The target was the addiction module toxin RelE from Moraxella.

Target sequence: MTFIETSIFTKAIKELFDDDEYRKIQNELLNDPQKGDLIQGTGGLRKIRFGRNSGKSSGVRILYYYTDEFGRIYLFAVYPKSVKDNITNAEKAVFKTLITILKQELKNG

Starting nanobody, numbered sequentially along the chain: QLQLVESGGGLVQAGGSMRLSCAASRNIIRYDMGWHRQAPGKQRELVAKIGILITDYADSVKGRFTISRDNTKNTVYLQMNSLKVEDTAVYYCAAEDIFRGPIYWGQGTQVTVSS

The two are predicted to dock like this:
């Protein structure tokens, strides 16, 4: 199983969590990669929530794509709920195109 | 190979406006697109970046510059308003694969702001 991070994800995860906290998040995704909710209209994007230690209302969202056939987890974004509640229909369409491209690249080699 | 071609640079009076365009040879959806600039004797600096979920600007240009993209035309724009002499630089279009990889650069377009 391989994690593949976008540059935006890598920057944001370092700002939100230390290395030990991020390792725990990675282990949860490895144990159950399908735990996140599928987002309609994206071709397979999932959203999963993780808590933070600082309070009851504190939490982050991770947007990712999991492919069992190739054993990969593509980590697209991480952000607190206060920054973004839901992705827009325009953003869903862009993710659909991106995930379609990724699926095609995996099949071709 | 992604190819980037900038256009729209030139000479403009301080307080004026100018729009830069960057045409890409392929679909740009999988790239974080950006504009960088390099003034004489200075290091190249990020001006603006646009990705799927974020838009980011250098502090020195916030409120004056707007980056946008048209995925159907594979084109990125930089609208520059309220131009200052210190905005004088060569402006480069950049594309970085969202999963990290080589950064593709255009040849650059000169912007000169005269007082």
């Amino acid at each position: 199983m391989t994690f593949i991070e976008t540059s935006i994800f890598t920057k944001a995860i370092k700002e939100l969590f230390d290395d030990d906290e991020y390792r725990k998040i990675q282990n949860e995704l490895l144990n159950d990669p399908q735990k996140g909710d599928l987002i309609q209209g994206t071709g397979g994007l999932r959203k999963i929530r993780f808590g933070r230690n600082s309070g009851k209302s504190s939490g982050v969202r991770i947007l990712y794509y999991y492919t069992d056939e190739f054993g990969r987890i593509y980590l697209f974004a991480v952000y607190p709920k206060s920054v973004k509640d839901n992705i827009t229909n325009a953003e869903k369409a862009v993710f659909k195109t991106l995930i379609t491209i990724l699926k095609q690249e995996l099949k071709n080699g | 190979q992604l190819q980037l071609v900038e256009s729209g640079g030139g000479l403009v009076q301080a307080g004026g406006s100018m729009r830069l365009s960057c045409a890409a040879s392929r679909n740009i959806i999988r790239y974080d697109m950006g504009w960088h600039r390099q003034a004489p004797g200075k290091q190249r600096e990020l001006v603006a970046k646009i990705g799927i979920l974020i838009t980011d600007y250098a502090d020195s240009v916030k409120g004056r510059f707007t980056i946008s993209r048209d995925n159907t035309k594979n084109t990125v724009y930089l609208q520059m308003n309220s131009l200052k002499v210190e905005d004088t630089a060569v402006y480069y279009c950049a594309a970085e694969d969202i999963f990290r990889g080589p950064i593709y650069w255009g040849q650059g377009t000169q912007v000169t702001v005269s007082s």

All structures and all gains or losses in binding were computed predictions, and none was checked by experiment.

The first variant carried P102D in the binder's CDR3, where the proline had no steady contact with the target. The replacement was predicted to stabilize the complex, and this variant became the template, the design on which further replacements were made. The aspartate made no steady contact either, but binder K49 gained a hydrogen bond to target S7 and packing against I8, and binder L53 reached target I87. Binder I98 lost its backbone hydrogen bond with target S7, and binder F99 left target I4 and T6. The benefit was probably indirect, through a change in loop shape.

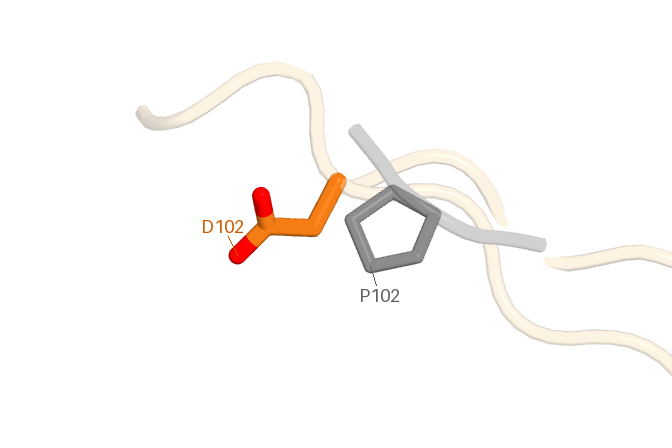
P102D, with the old side chain gray and the new one orange; target residues, blue in close-ups, are too distant to appear. Dashes in these pictures mark polar contacts in a single prediction; the text follows the consensus of the predictions, so the two can differ.

In CDR1, D32E lengthened an aspartate that rested against target I8. The score was essentially unchanged, and the template was kept. The glutamate hydrogen-bonded to target T6 and the backbone of S7 and I8, but binder K49 lost its bond to S7 and binder I98 left target L98. Gains and losses may have cancelled.

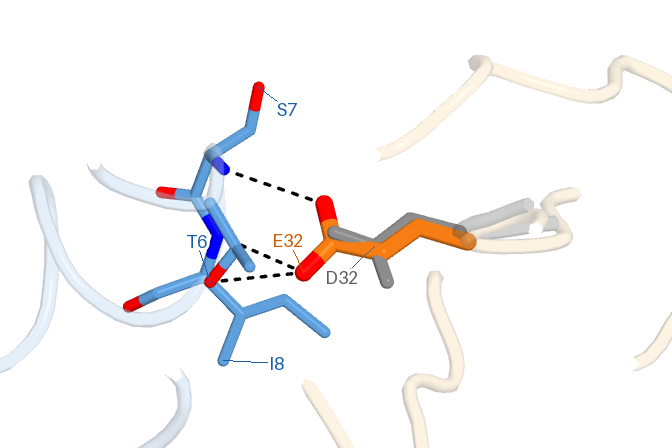
D32E with target T6, S7 and I8.

Binder I98, which touched target T6, F76 and L98, was enlarged by I98Y. This variant was inferior by the score. The tyrosine retained T6 and L98 but lost F76, suggesting that a large, flat ring fitted this hydrophobic spot less well than a compact, branched chain.

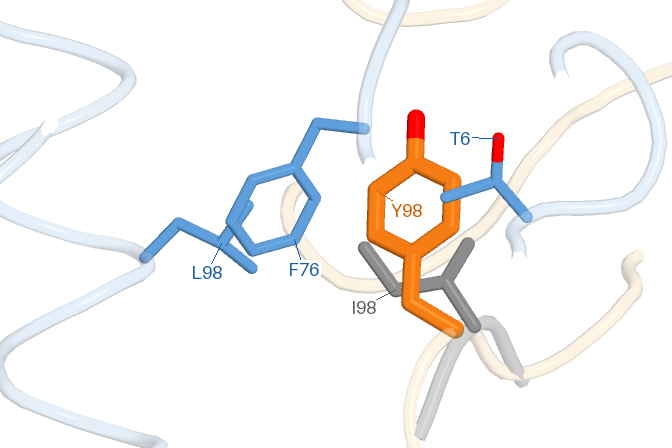
I98Y with target T6, F76 and L98.

I29F put a ring in place of a CDR1 isoleucine lying against V94 and T97 of a target helix. It was predicted to destabilize the complex greatly. The phenylalanine kept those contacts and added target I101, but the K49 and L53 contacts gained with P102D disappeared. The extra bulk may have shifted the binder on the target.

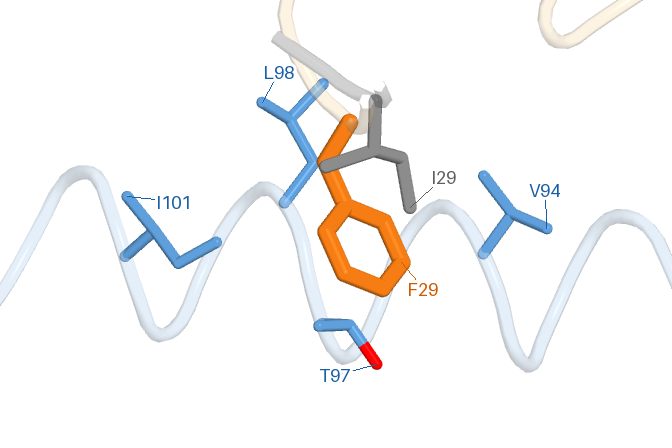
I29F with target V94, T97, L98 and I101.

E96R reversed the charge of a CDR3 glutamate that hydrogen-bonded to target S7. By the score, the result was inferior to the template. Arginine found no steady partner, and the same K49 and L53 contacts were lost. The serine hydroxyl probably needed an acceptor here, which a carboxylate provides and arginine does not.

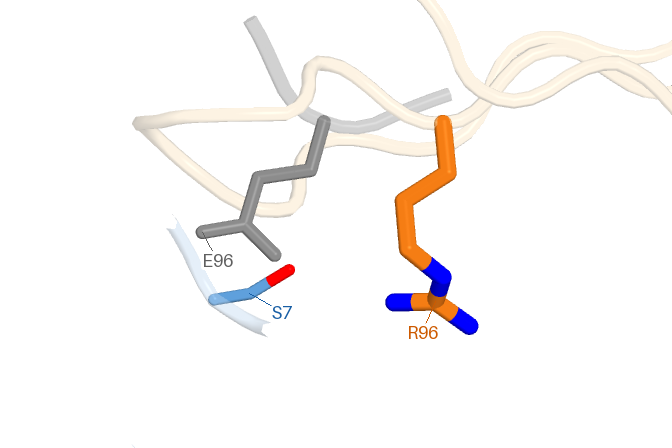
E96R with target S7.

I29L moved the branch point of the binder side chain touching target V94 and T97. A large destabilization was predicted. Leucine held only T97, and although binder I52 gained target L98, the K49 and L53 contacts went again. Since the two residues are isomers, shape was a likelier cause than size.

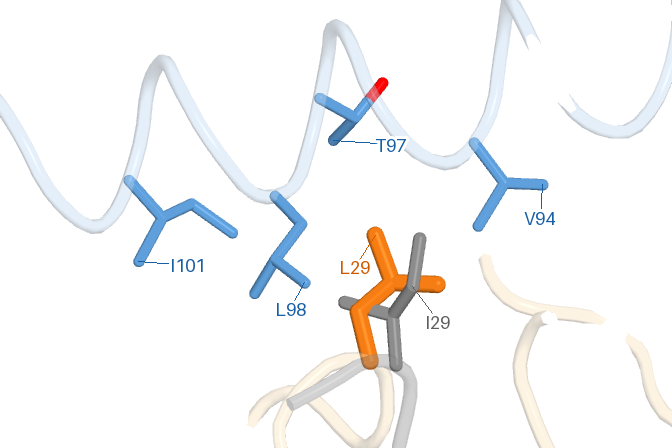
I29L with target V94, T97, L98 and I101.

In CDR2, I54F replaced an isoleucine that leaned on target I8. The variant was superior by the score and became the template, now P102D/I54F. The phenylalanine lay against target Y79, V83 and K84 instead. Its ring apparently reached a patch where aromatic and aliphatic carbons offered better nonpolar packing.

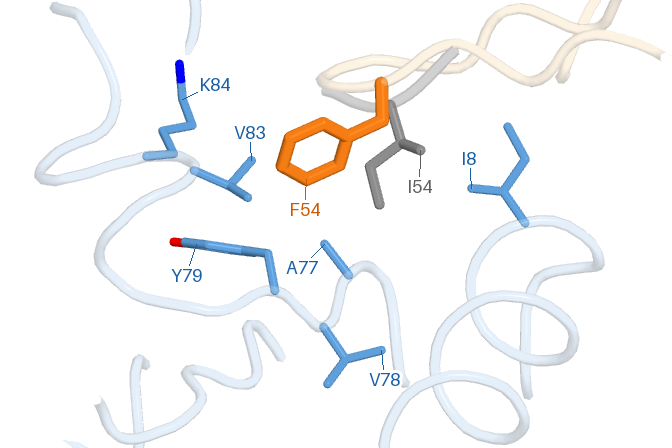
I54F with target I8, Y79, V83 and K84 among the residues drawn.

I103V trimmed a CDR3 residue with no lasting target contact. Predicted stability stayed about the same, and the replacement was not carried forward. Valine also stayed clear of the target, so the missing carbon probably mattered little.

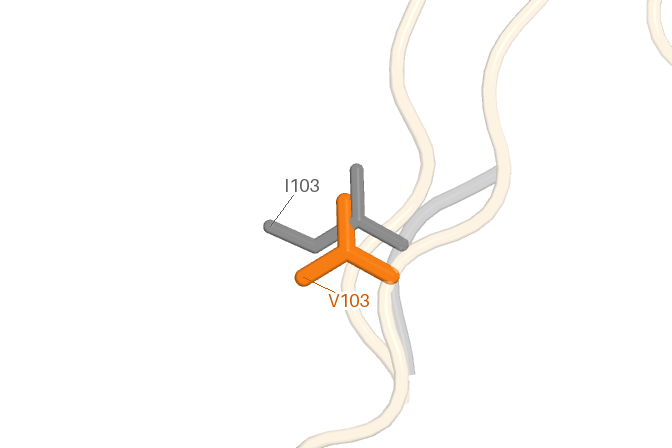
I103V, with no target residue near enough to draw.

I29L was then tried on the template containing F54, where binder I29 still touched target V94 and T97. This time the score hardly moved, and isoleucine was retained. Leucine kept both contacts and added target L98, while binder I52 traded target V94 for L98. The K49 and L53 contacts survived, so F54 may have steadied the binder enough to tolerate a previously costly replacement.

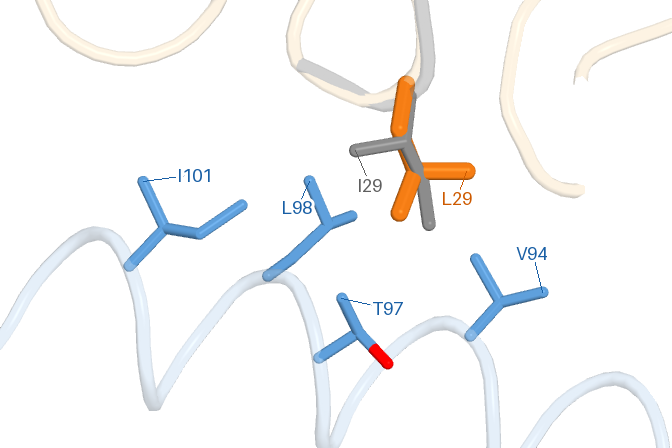
I29L on the F54 template, with target V94, T97, L98 and I101.

Binder R30 in CDR1 formed a salt bridge with target E105, and R30N made it short and neutral. This was predicted to destabilize the complex. The asparagine only grazed target L98, leaving the lost charge pair as the likely explanation.

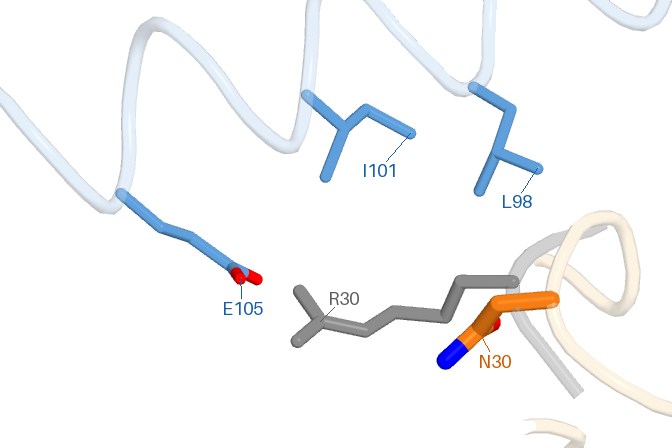
R30N with target L98, I101 and E105.

T55A shortened a CDR2 threonine that lacked any steady partner on the target. The complex was predicted to be more stable, and the template became P102D/I54F/T55A. Alanine had no steady partner either, although binder I29 gained packing against target L98. The contacts did not clearly explain the improvement.

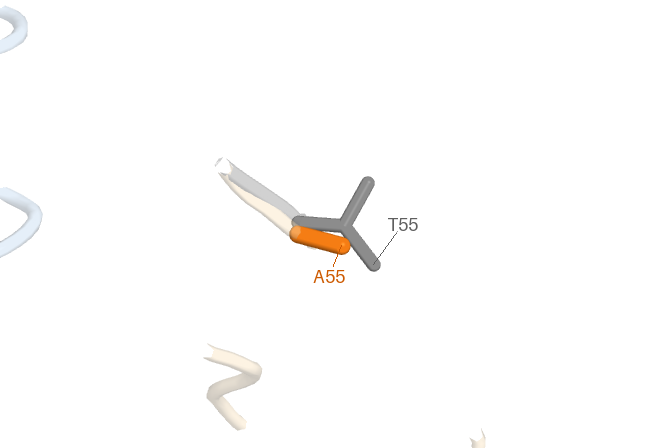
T55A, with no target residue close enough to show.

F99W enlarged the CDR3 ring that sat against target Y74, F76, L98 and L102. The score placed this variant below the template. Tryptophan kept Y74 and F76 but exchanged the leucines for target I4, E5 and T6. Binder K49 also lost target S7 and I8, and binder L53 lost I87. Phenylalanine seemed better sized to bridge the target's strand and helix.

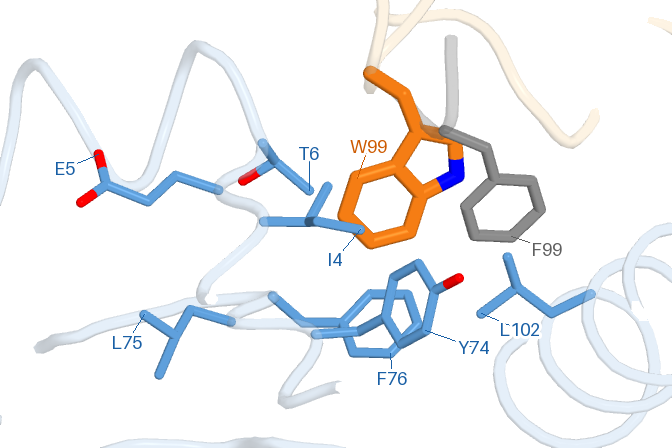
F99W with target I4, E5, T6, Y74, L75, F76 and L102.

R30M substituted a long nonpolar chain for the binder arginine paired with target E105. It proved inferior by the score. Methionine settled against target L98, I101 and L102, but the salt bridge vanished, as did the K49 and L53 contacts gained with P102D. The added hydrophobic packing apparently could not repay those losses.

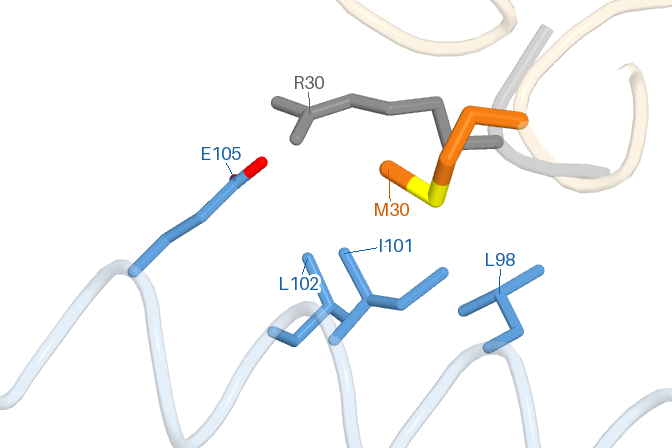
R30M with target L98, I101, L102 and E105.

F54I restored the starting residue where the binder's ring touched target Y79, V83 and K84. The reversion was predicted to destabilize the complex. Isoleucine contacted target I8 and Y79 but missed V83 and K84, and binder D56 came near the like-charged target E15. This supported the inference that the ring's reach mattered.

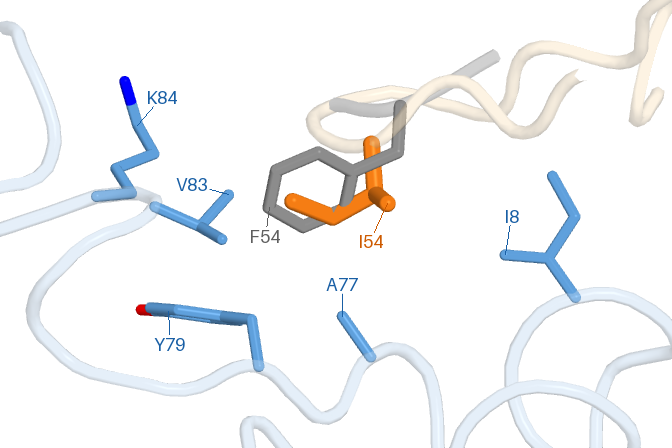
F54I with target I8, A77, Y79, V83 and K84.

F54Y added a hydroxyl to the same ring, which lay on target Y79, V83 and K84. The variant was inferior by the score. Tyrosine left that patch for target I8, and binder D56 again approached target E15. The hydroxyl was perhaps too polar or too bulky for the site that phenylalanine occupied.

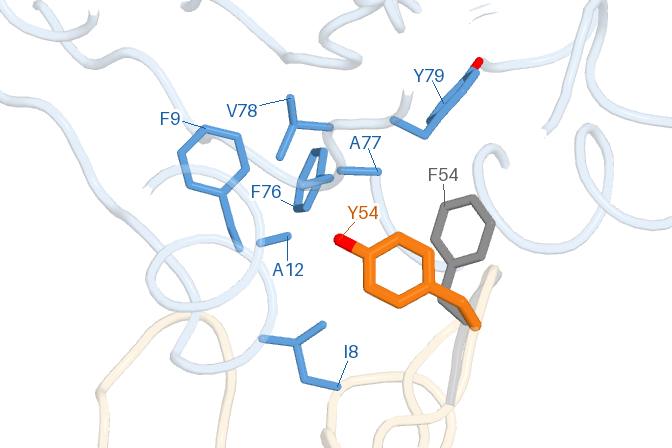
F54Y with target I8, F9, A12 and F76 through Y79.

R30L placed a branched hydrophobic residue at the binder position salt-bridged to target E105. The predicted destabilization was large. Leucine touched target L98 and I101, while the salt bridge and the K49 and L53 contacts gained with P102D were lost. Unlike methionine, it missed target L102, which may partly explain the greater cost. Every neutral residue tried here fell short of arginine, pointing to a role for its charge.

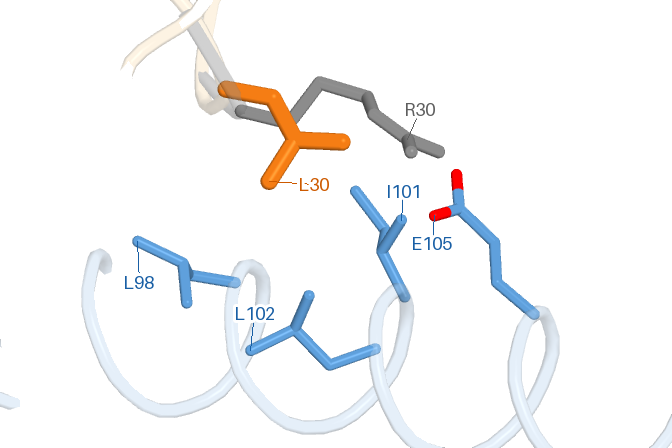
R30L with target L98, I101, L102 and E105.

The best design overall was I54F/T55A/P102D. It was far superior to the starting nanobody by the score, and its interface was modelled with confidence.

Final sequence: QLQLVESGGGLVQAGGSMRLSCAASRNIIRYDMGWHRQAPGKQRELVAKIGILFADYADSVKGRFTISRDNTKNTVYLQMNSLKVEDTAVYYCAAEDIFRGDIYWGQGTQVTVSS

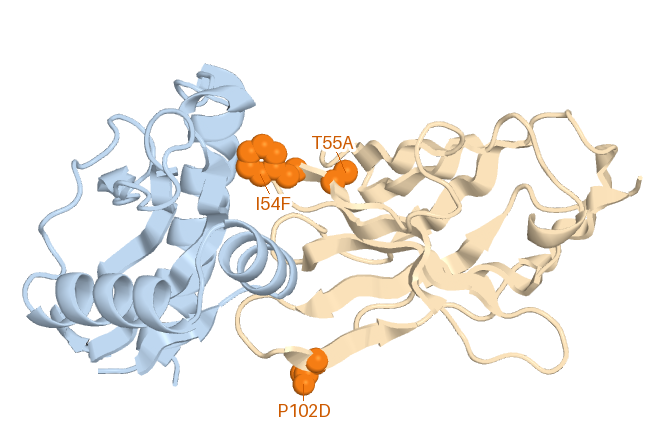
The final complex, with the target pale blue, the binder pale orange and the I54F/T55A/P102D side chains as orange spheres.

The predictions favored a binder that covered the target's nonpolar surface with closely fitting side chains. In CDR2, I52 and L53 lay around target F95, and position 54 did best with phenylalanine against target Y79, V83 and K84. In CDR3, a branched I98 and an aromatic F99 shared target F76 and L98. In CDR1, isoleucine was the safest choice at 29, with leucine tolerated in only one background.

The favored polar contacts were arginine at 30 for target E105, and glutamate at 96 and lysine at 49 for target S7. The final model also paired binder R100 with target E105 and binder D56 with target K11, though neither binder position was varied. Aspartate at 102 and alanine at 55 helped without steady contacts of their own.

The predictions argued against larger aromatics at 29, 98 and 99, tyrosine or isoleucine at 54, neutral residues at 30 and arginine at 96. New contacts generally failed to pay when they came at the cost of binder K49's hold on target S7 and I8 and binder L53's on target I87.